# Substitutions in a minibinder against an archaeal oxidoreductase protein

The target is a pyruvate/ketoisovalerate oxidoreductase catalytic domain-containing protein from Archaea.

Target sequence: MIQIRIGGWAGQGVILAGTILAETFSRVLKKNVVMTRSYTAAVRSGITTSDIIVDDDEIYDLIITRPNVMIFMYQKTLDRYIDLAKKSDFVIVDSSLIKNIPEEIKNVYRIDASRIASEISSPRIANMVLLGYYSRVTGHLGLRDLEESIRNTVSKRFVEEDIRAITAGYSFSPQ

Starting binder sequence: MRRKHPSKTEFIGGFAIVPEDEVPDFLEALERARREADGPPTFPEILEAAVEAYKPEQARLAAQ

In silico complex, binder last:
Amino acid sequence: MIQIRIGGWAGQGVILAGTILAETFSRVLKKNVVMTRSYTAAVRSGITTSDIIVDDDEIYDLIITRPNVMIFMYQKTLDRYIDLAKKSDFVIVDSSLIKNIPEEIKNVYRIDASRIASEISSPRIANMVLLGYYSRVTGHLGLRDLEESIRNTVSKRFVEEDIRAITAGYSFSPQ
Amino acid sequence: MRRKHPSKTEFIGGFAIVPEDEVPDFLEALERARREADGPPTFPEILEAAVEAYKPEQARLAAQ
Repeated sequence: MIQIRIGGWAGQGVILAGTILAETFSRVLKKNVVMTRSYTAAVRSGITTSDIIVDDDEIYDLIITRPNVMIFMYQKTLDRYIDLAKKSDFVIVDSSLIKNIPEEIKNVYRIDASRIASEISSPRIANMVLLGYYSRVTGHLGLRDLEESIRNTVSKRFVEEDIRAITAGYSFSPQ
Repeated sequence: MRRKHPSKTEFIGGFAIVPEDEVPDFLEALERARREADGPPTFPEILEAAVEAYKPEQARLAAQ
């Protein structure tokens, strides 16, 4: 079983990123998948999440209790879910946006995803850069699997920039 | 808790997208679909049946 949480704010394409992951595992990799999404109506937090559970077997619960992967795009989301992040096998962060990471979080993978996205077209595709980096650091799915899902899910006019974004994320090598 | 508006849960090509506020009701629908299945269903079949559990309520709420 793989438990994934993507956390950000509403304008960061958190739900689209979660949908691409869910479709990749389900349609391309033929896994069992359930996705949970938050509403952004909670004005106090401003937090949006996508939760993806992937299994070869039946899925009996939708609650993330021990995430394999957390992907953070927003400091408030990381701050809220520190306890889960401590338990995670991979904590992937957009280091362009997240500056404060407690030392207790051991498995941190940093990528300046918003900067990379801006160099391609705009910070709005940072979610896709992060999916490419997720593929590289975890190996749970391949770059070509993500590309197939993007071609099937994203409007034709945005496909090329999203593919450039996942490719940049996958190719990222921290120095 | 009973919903006051149509369900936003979707079945998309073999997986479900469940709004956070629908999770308790969806888990109950999922368990019921598993127990009521004829023979050994695939998990996507169980998911689709669980999502279909909202259809009569969706039609009723949309008519209001």

All structures here are predicted, and every judgement of binding is computed from them rather than measured.

## The binder strand and the helices beside it

The first trial puts isoleucine in place of the binder's Val18, and predicted affinity holds level. Both residues form backbone hydrogen bonds with target Met35 and Arg37, although isoleucine loses valine's contact with target Leu62. Either β-branched side chain probably suits this strand pairing. The starting design remains the parent, the design on which the next trial is built.

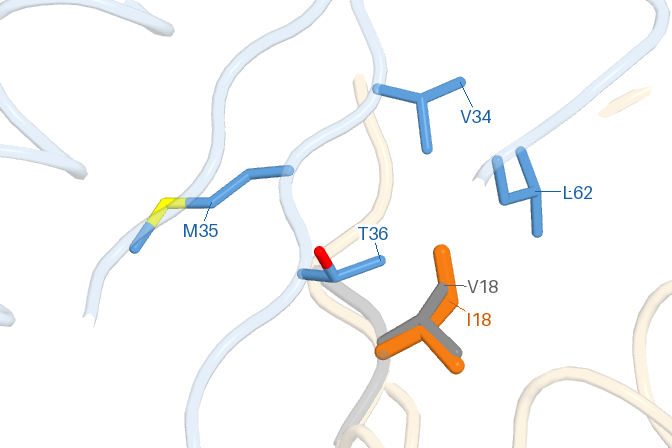
Isoleucine (orange) in place of Val18 (gray), with target Val34, Met35, Thr36 and Leu62 (blue). These views use one predicted model apiece and draw its polar contacts as dashes; a bond that most other predictions lack is treated as absent in the text.

With arginine in place of Glu48, predicted affinity rises. Neither residue makes a lasting contact with the target from this position in the second helix. Elsewhere, binder Leu30 gains contact with target Tyr60, while binder Phe26 eases away from target Leu62. These shifts do not clearly explain the gain. The Arg48 variant becomes the parent.

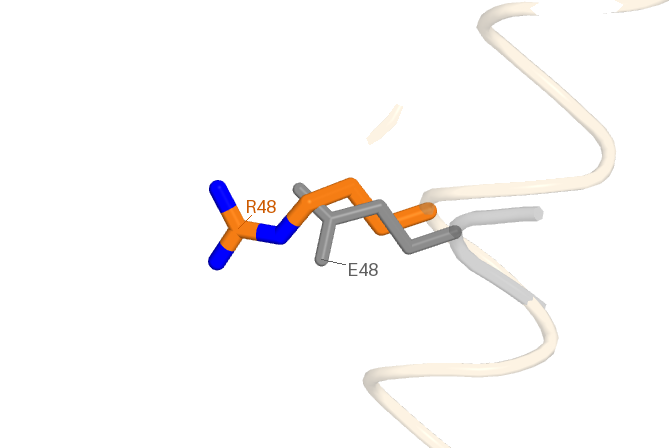
Arginine in place of Glu48, with no target residue near enough to draw.

The next trial combines arginine in place of Val23, tryptophan in place of Phe26 and valine in place of Leu30. Predicted affinity falls sharply, and the binder cannot be placed reliably. In the parent, which is kept, these first-helix residues face target Leu62 and Tyr60. Adding charge and changing side-chain sizes may spoil the fit to this hydrophobic surface, but the effects cannot be separated.

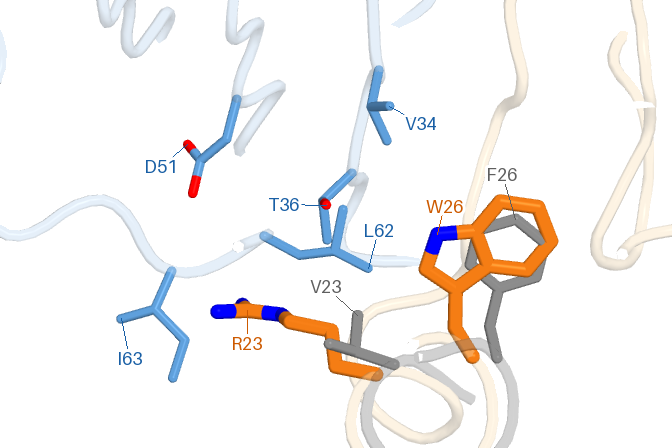
Arginine in place of Val23 and tryptophan in place of Phe26, with target Val34, Thr36, Asp51, Leu62 and Ile63.

Proline in place of Leu30, valine in place of Arg34 and tryptophan in place of Phe43 together lower predicted affinity greatly. In the parent, Leu30 and Arg34 lie against target Tyr60, Arg34 pairs with target Glu58, and Phe43 nestles among target Asn32, Val34, Glu58 and Ile59. The variant has no dependable binding geometry and is discarded. Proline could disrupt the helix, valine cannot form the salt bridge, and tryptophan may be too large.

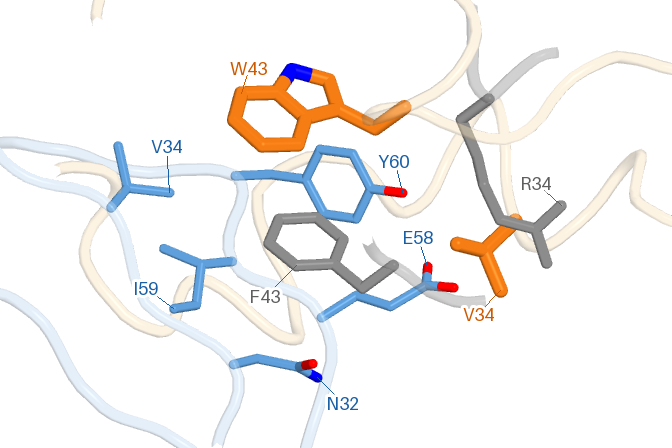
Tryptophan in place of Phe43 and valine in place of Arg34, overlaid on the parent's pose, with target Asn32, Val34, Glu58, Ile59 and Tyr60.

Tyrosine in place of Pro19 leaves predicted affinity about the same. Proline only grazes target Thr36 and Arg37 from the binder strand, whereas tyrosine hydrogen-bonds to Arg37 and rests against both it and target Tyr39. The added contacts bring no evident advantage, and the parent keeps proline.

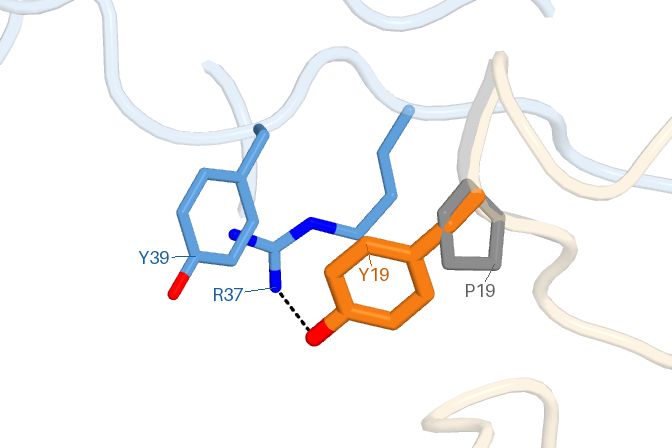
Tyrosine in place of Pro19, with target Arg37 and Tyr39.

## The binder loop and the flanks of the strand

When aspartate in place of Lys8, arginine in place of Ile12 and valine in place of Ala16 are introduced together, predicted affinity rises. In the binder loop, Lys8 brushes the like-charged target Arg37, whereas Asp8 forms a salt bridge with it. Arg12 pairs with Glu23 on a target helix, where isoleucine has no regular partner. On the strand, Val16 keeps the backbone bond to target Met35 and adds nonpolar contact with target Val34. Better charge matching and fuller packing may both contribute, though neither is tested alone. All three substitutions pass into the new parent.

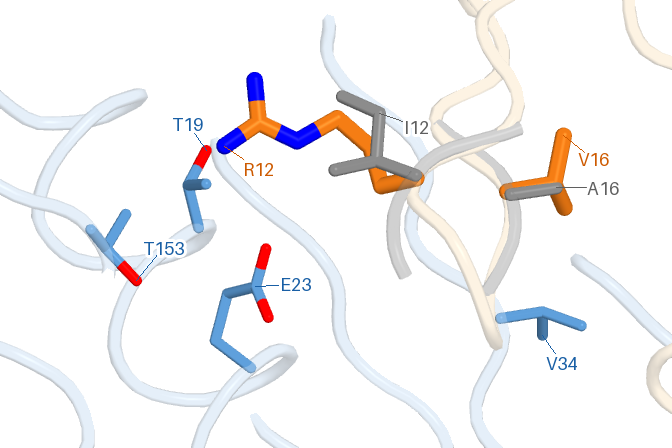
Valine in place of Ala16 and arginine in place of Ile12, with target Thr19, Glu23, Val34 and Thr153.

Glutamine in place of Asp8, proline in place of Arg12 and tyrosine in place of Phe43 bring a large fall in predicted affinity. Both loop salt bridges disappear. Tyr43 hydrogen-bonds to the backbone of target Ile59 but loses the ring's contacts with target Val34 and Tyr60. Binder Arg3 and Lys4 newly reach target Leu16 and Thr153, respectively, apparently without making up for the losses, and the parent stands.

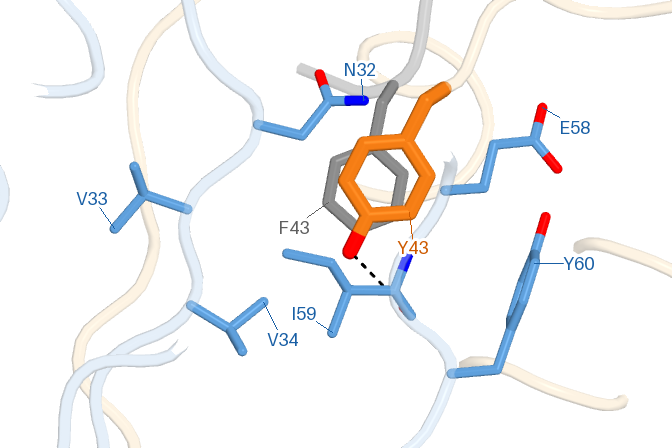
Tyrosine in place of Phe43, with target Asn32, Val33, Val34, Glu58, Ile59 and Tyr60.

With tyrosine in place of Arg12, isoleucine in place of Val16 and glycine in place of Ile17, predicted affinity drops steeply. No trustworthy complex emerges, and the set is rejected. Tyrosine lacks the charge that pairs with target Glu23, and isoleucine adds bulk beside target Val34. Glycine removes the side chain lying across target Met35 and Arg37 and may also loosen the strand. Any of these could contribute.

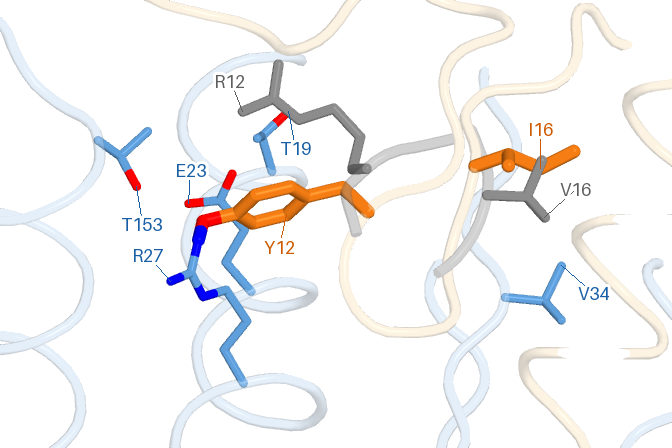
Tyrosine in place of Arg12 and isoleucine in place of Val16, with target Thr19, Glu23, Arg27, Val34 and Thr153.

Arginine in place of Pro44 makes little difference to predicted affinity. Proline, in the second helix, skims target Asn32, while the longer arginine hydrogen-bonds to target Ser26 and the backbone of target Lys31. Binder Leu27 and Arg34 also gain contacts with target Asp61 and Glu58. However, the Arg12 salt bridge is lost, as are the contacts of binder Phe15 with target Met35 and binder Leu30 with target Tyr60. Gains and losses may cancel, and the parent is unchanged.

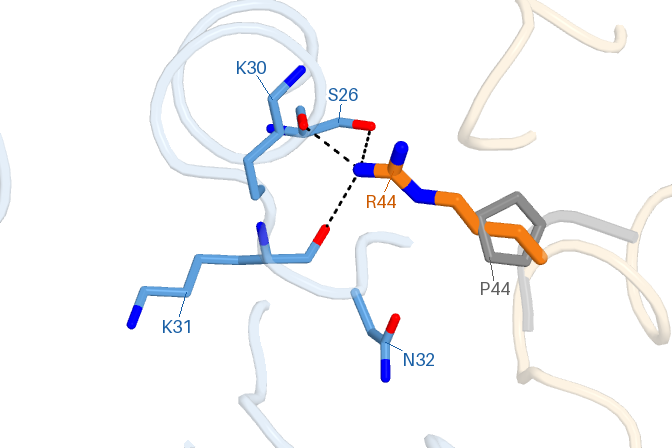
Arginine in place of Pro44, with target Ser26, Lys30, Lys31 and Asn32.

Another trial joins asparagine in place of Phe15, methionine in place of Ile17 and phenylalanine in place of Leu30, and predicted affinity falls far below the parent's. The parent's Phe15 spans target Ala22, Glu23 and Ser26 on the helix and Val33 and Met35 on the strand, a surface that a small polar amide would probably cover poorly. The other substitutions might disturb packing at target Met35, Arg37 and Tyr60. The modelled placement is too uncertain to tell, and none is kept.

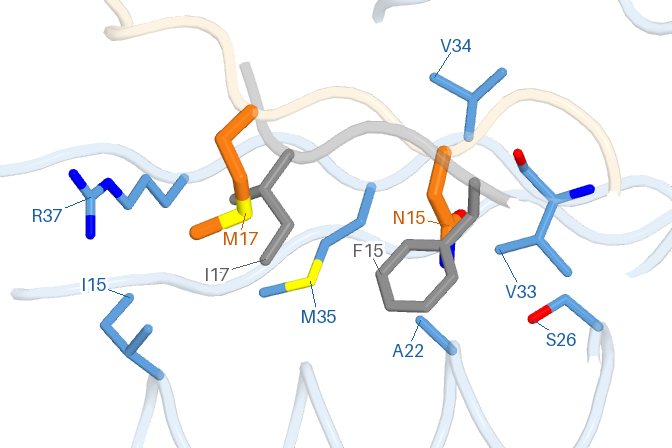
Asparagine in place of Phe15 and methionine in place of Ile17, with target residues including Ala22, Ser26, Val33, Met35 and Arg37.

## Helix positions beyond the contact surface

Glutamate in place of Pro24 leaves predicted affinity essentially unmoved. Neither residue engages the target consistently from this site in the first helix, so the new charge presumably has no partner there. The parent retains Pro24.

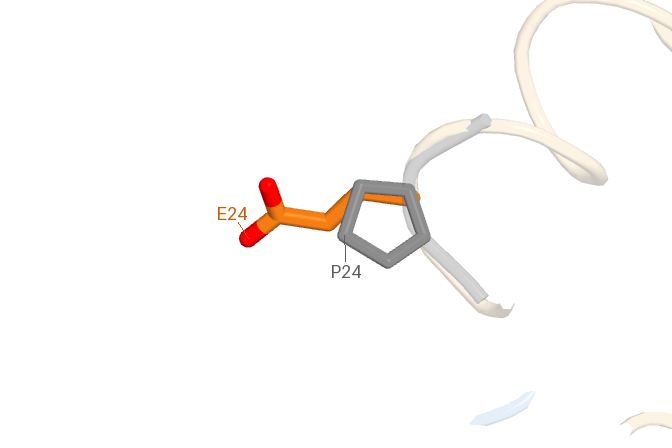
Glutamate in place of Pro24, with no target residue close enough to show.

For glutamine in place of Lys55, predicted affinity is likewise steady. This substitution removes a positive charge from the second helix, at a position with no persistent target contact before or after. It is not carried forward.

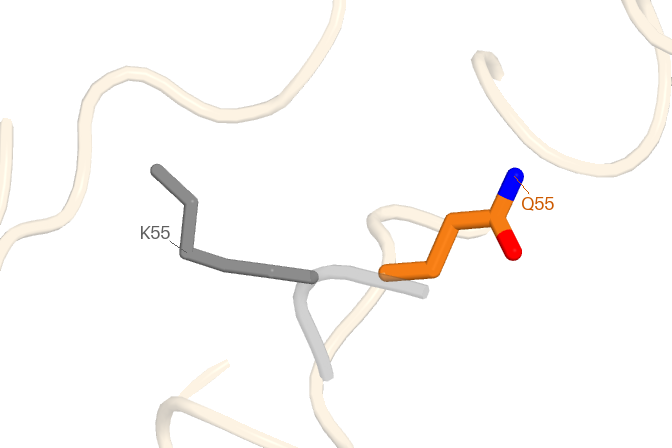
Glutamine in place of Lys55, with the parent overlaid on the new pose and no target residue within drawing range.

## The strand pairing and the packing around it

Proline in place of Val16, alanine in place of Val23 and serine in place of Pro41 cause predicted affinity to fall markedly. Pro16 still touches target Val34 and keeps a backbone bond to target Met35, although proline lacks an amide hydrogen and generally suits strands poorly. The shorter Ala23 scarcely reaches target Leu62, and Ser41 loses a faint contact with target Glu58. Binder Phe43 also leaves target Val34, while binder Gly13 gains a backbone hydrogen bond to target Ser26. Thinner hydrophobic packing or a strained strand could explain the fall, and the parent stays.

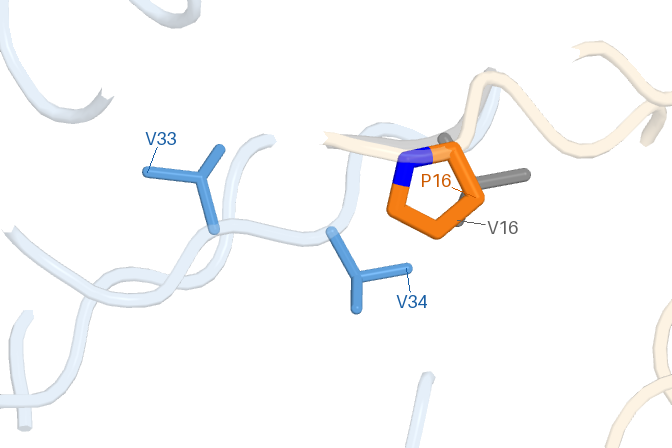
Proline in place of Val16, with target Val33 and Val34.

With tyrosine in place of Phe15, predicted affinity stays near the parent's. The ring still covers target Ala22, Glu23, Ser26 and Val33, trading contact with target Met35 for a hydrogen bond to Glu23. Binder Leu30 and Phe43 both lose contact with target Tyr60. The site appears to accept either aromatic ring, and the parent keeps phenylalanine.

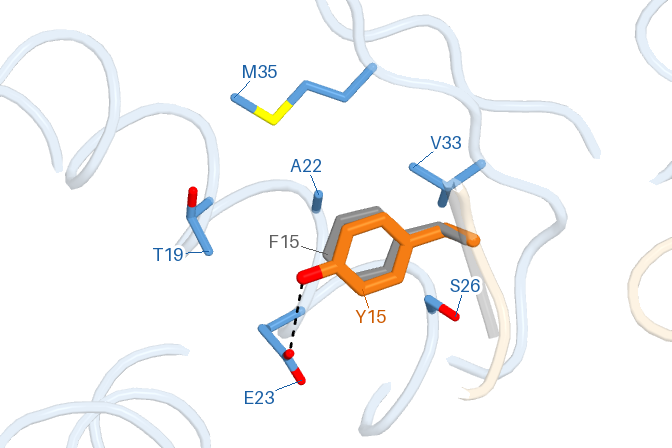
Tyrosine in place of Phe15, with target Thr19, Ala22, Glu23, Ser26, Val33 and Met35.

Tyrosine in place of Ile17 sends predicted affinity sharply down. Isoleucine fits against target Met35 and Arg37, whereas the tyrosine variant finds no convincing position on the target. Because this substitution is made alone, the loss can be traced to position 17, where a long, rigid ring probably cannot fit the space used by a branched aliphatic side chain. Ile17 is retained.

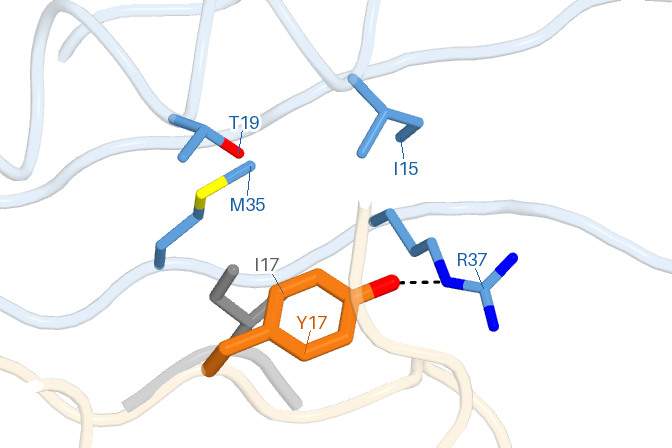
Tyrosine in place of Ile17, with target Ile15, Thr19, Met35 and Arg37.

Combining methionine in place of Ile17, glutamate in place of Ile46 and methionine in place of Leu47 lowers predicted affinity substantially. Met17 preserves the contacts with target Met35 and Arg37, while Met47 loses a light touch on target Val33 and Val34. Glu46 brings a negative charge close to target Glu58, so repulsion is a plausible but unisolated cause. The Arg12 salt bridge also goes, along with the packing of binder Leu30 and Phe43 against target Tyr60. New contacts from binder Val23 to target Ile63 and from binder Arg34 to the backbone of target Ile59 seem not to compensate, and the variant is set aside.

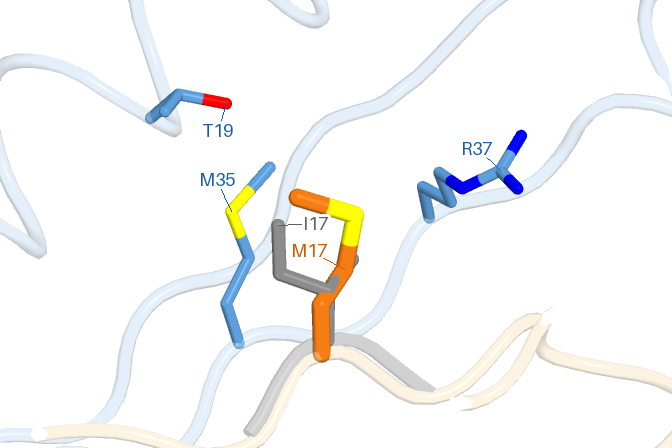
Methionine in place of Ile17, with target Thr19, Met35 and Arg37.

With aspartate in place of Glu20, isoleucine in place of Phe26 and phenylalanine in place of Leu47, predicted affinity falls a long way. The binder's position becomes uncertain, and the parent's contacts do not explain why. Its Glu20 bonds to target Arg37 through the backbone, which aspartate could also do, while Phe26 only skims target Leu62 and Leu47 only skims target Val33 and Val34. Disturbed packing within the binder is one possibility. The parent is kept.

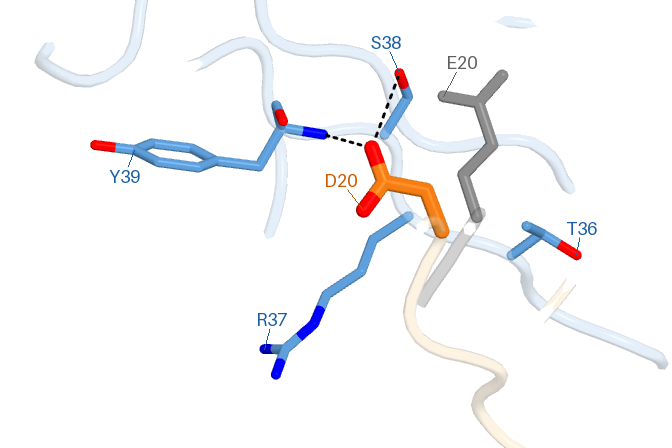
Aspartate in place of Glu20, with target Thr36, Arg37, Ser38 and Tyr39.

Leucine in place of Arg12, isoleucine in place of Phe26 and lysine in place of Arg34 produce a steep fall in predicted affinity. Leu12 cannot pair with target Glu23 and merely brushes target Arg27. Ile26 settles against target Leu62, and Lys34 maintains contact with target Tyr60, although binder Phe43 loses its own. The salt bridge and that Phe43 contact each disappear in other trials without penalty, so neither loss alone is a sufficient explanation. These substitutions are not adopted.

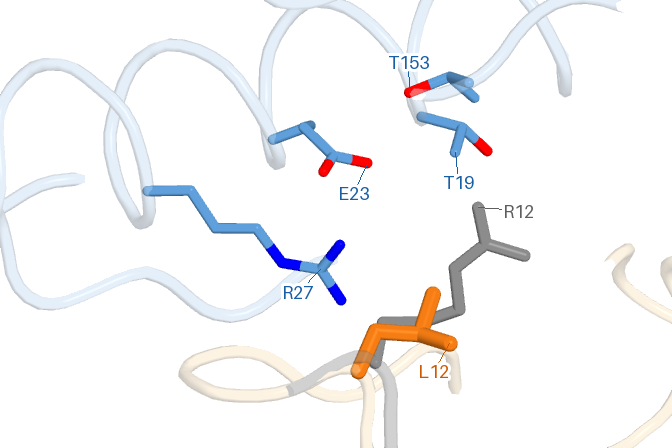
Leucine in place of Arg12, with target Thr19, Glu23, Arg27 and Thr153.

## The interface as a whole

The best design carries aspartate in place of Lys8, arginine in place of Ile12, valine in place of Ala16 and arginine in place of Glu48. Its predicted affinity is far above that of the starting design, and its interface is modelled with confidence.

Final binder sequence: MRRKHPSDTEFRGGFVIVPEDEVPDFLEALERARREADGPPTFPEILRAAVEAYKPEQARLAAQ

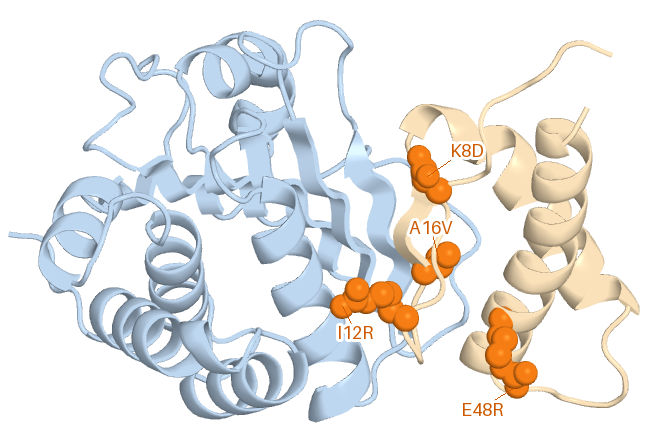
The final complex, with the target in pale blue, the binder in pale orange and side chains that differ from the start as orange spheres.

The predictions favor a binder strand that pairs with target Met35 and Arg37 through the backbone of binder positions 16, 18 and 20. Valine suits position 16, isoleucine suits 17, and either serves at 18. Aromatic rings complete this core, with phenylalanine or tyrosine at 15, between the target's helix and strand, and phenylalanine at 43, between that strand and the target's Glu58 loop. Binder Val23 and Leu27 supply aliphatic packing against target Leu62, while binder Leu30 and Arg34 cover target Tyr60.

In the binder loop, the predictions favor an acidic residue at 8 facing target Arg37 and a basic one at 12 facing target Glu23, although their benefit is seen only together with Val16. Arginine at 48 is also favored, despite having no steady target contact.

The clearest substitution to avoid is tyrosine at 17. Combined substitutions argue more tentatively against glycine there, a small polar residue at 15, proline at 16 or 30, a charged or shortened side chain at 23, isoleucine at 26, larger rings at 43, and an acid at 46 beside target Glu58. Extra hydrogen bonds from positions 15, 19 or 44 do not by themselves raise predicted affinity.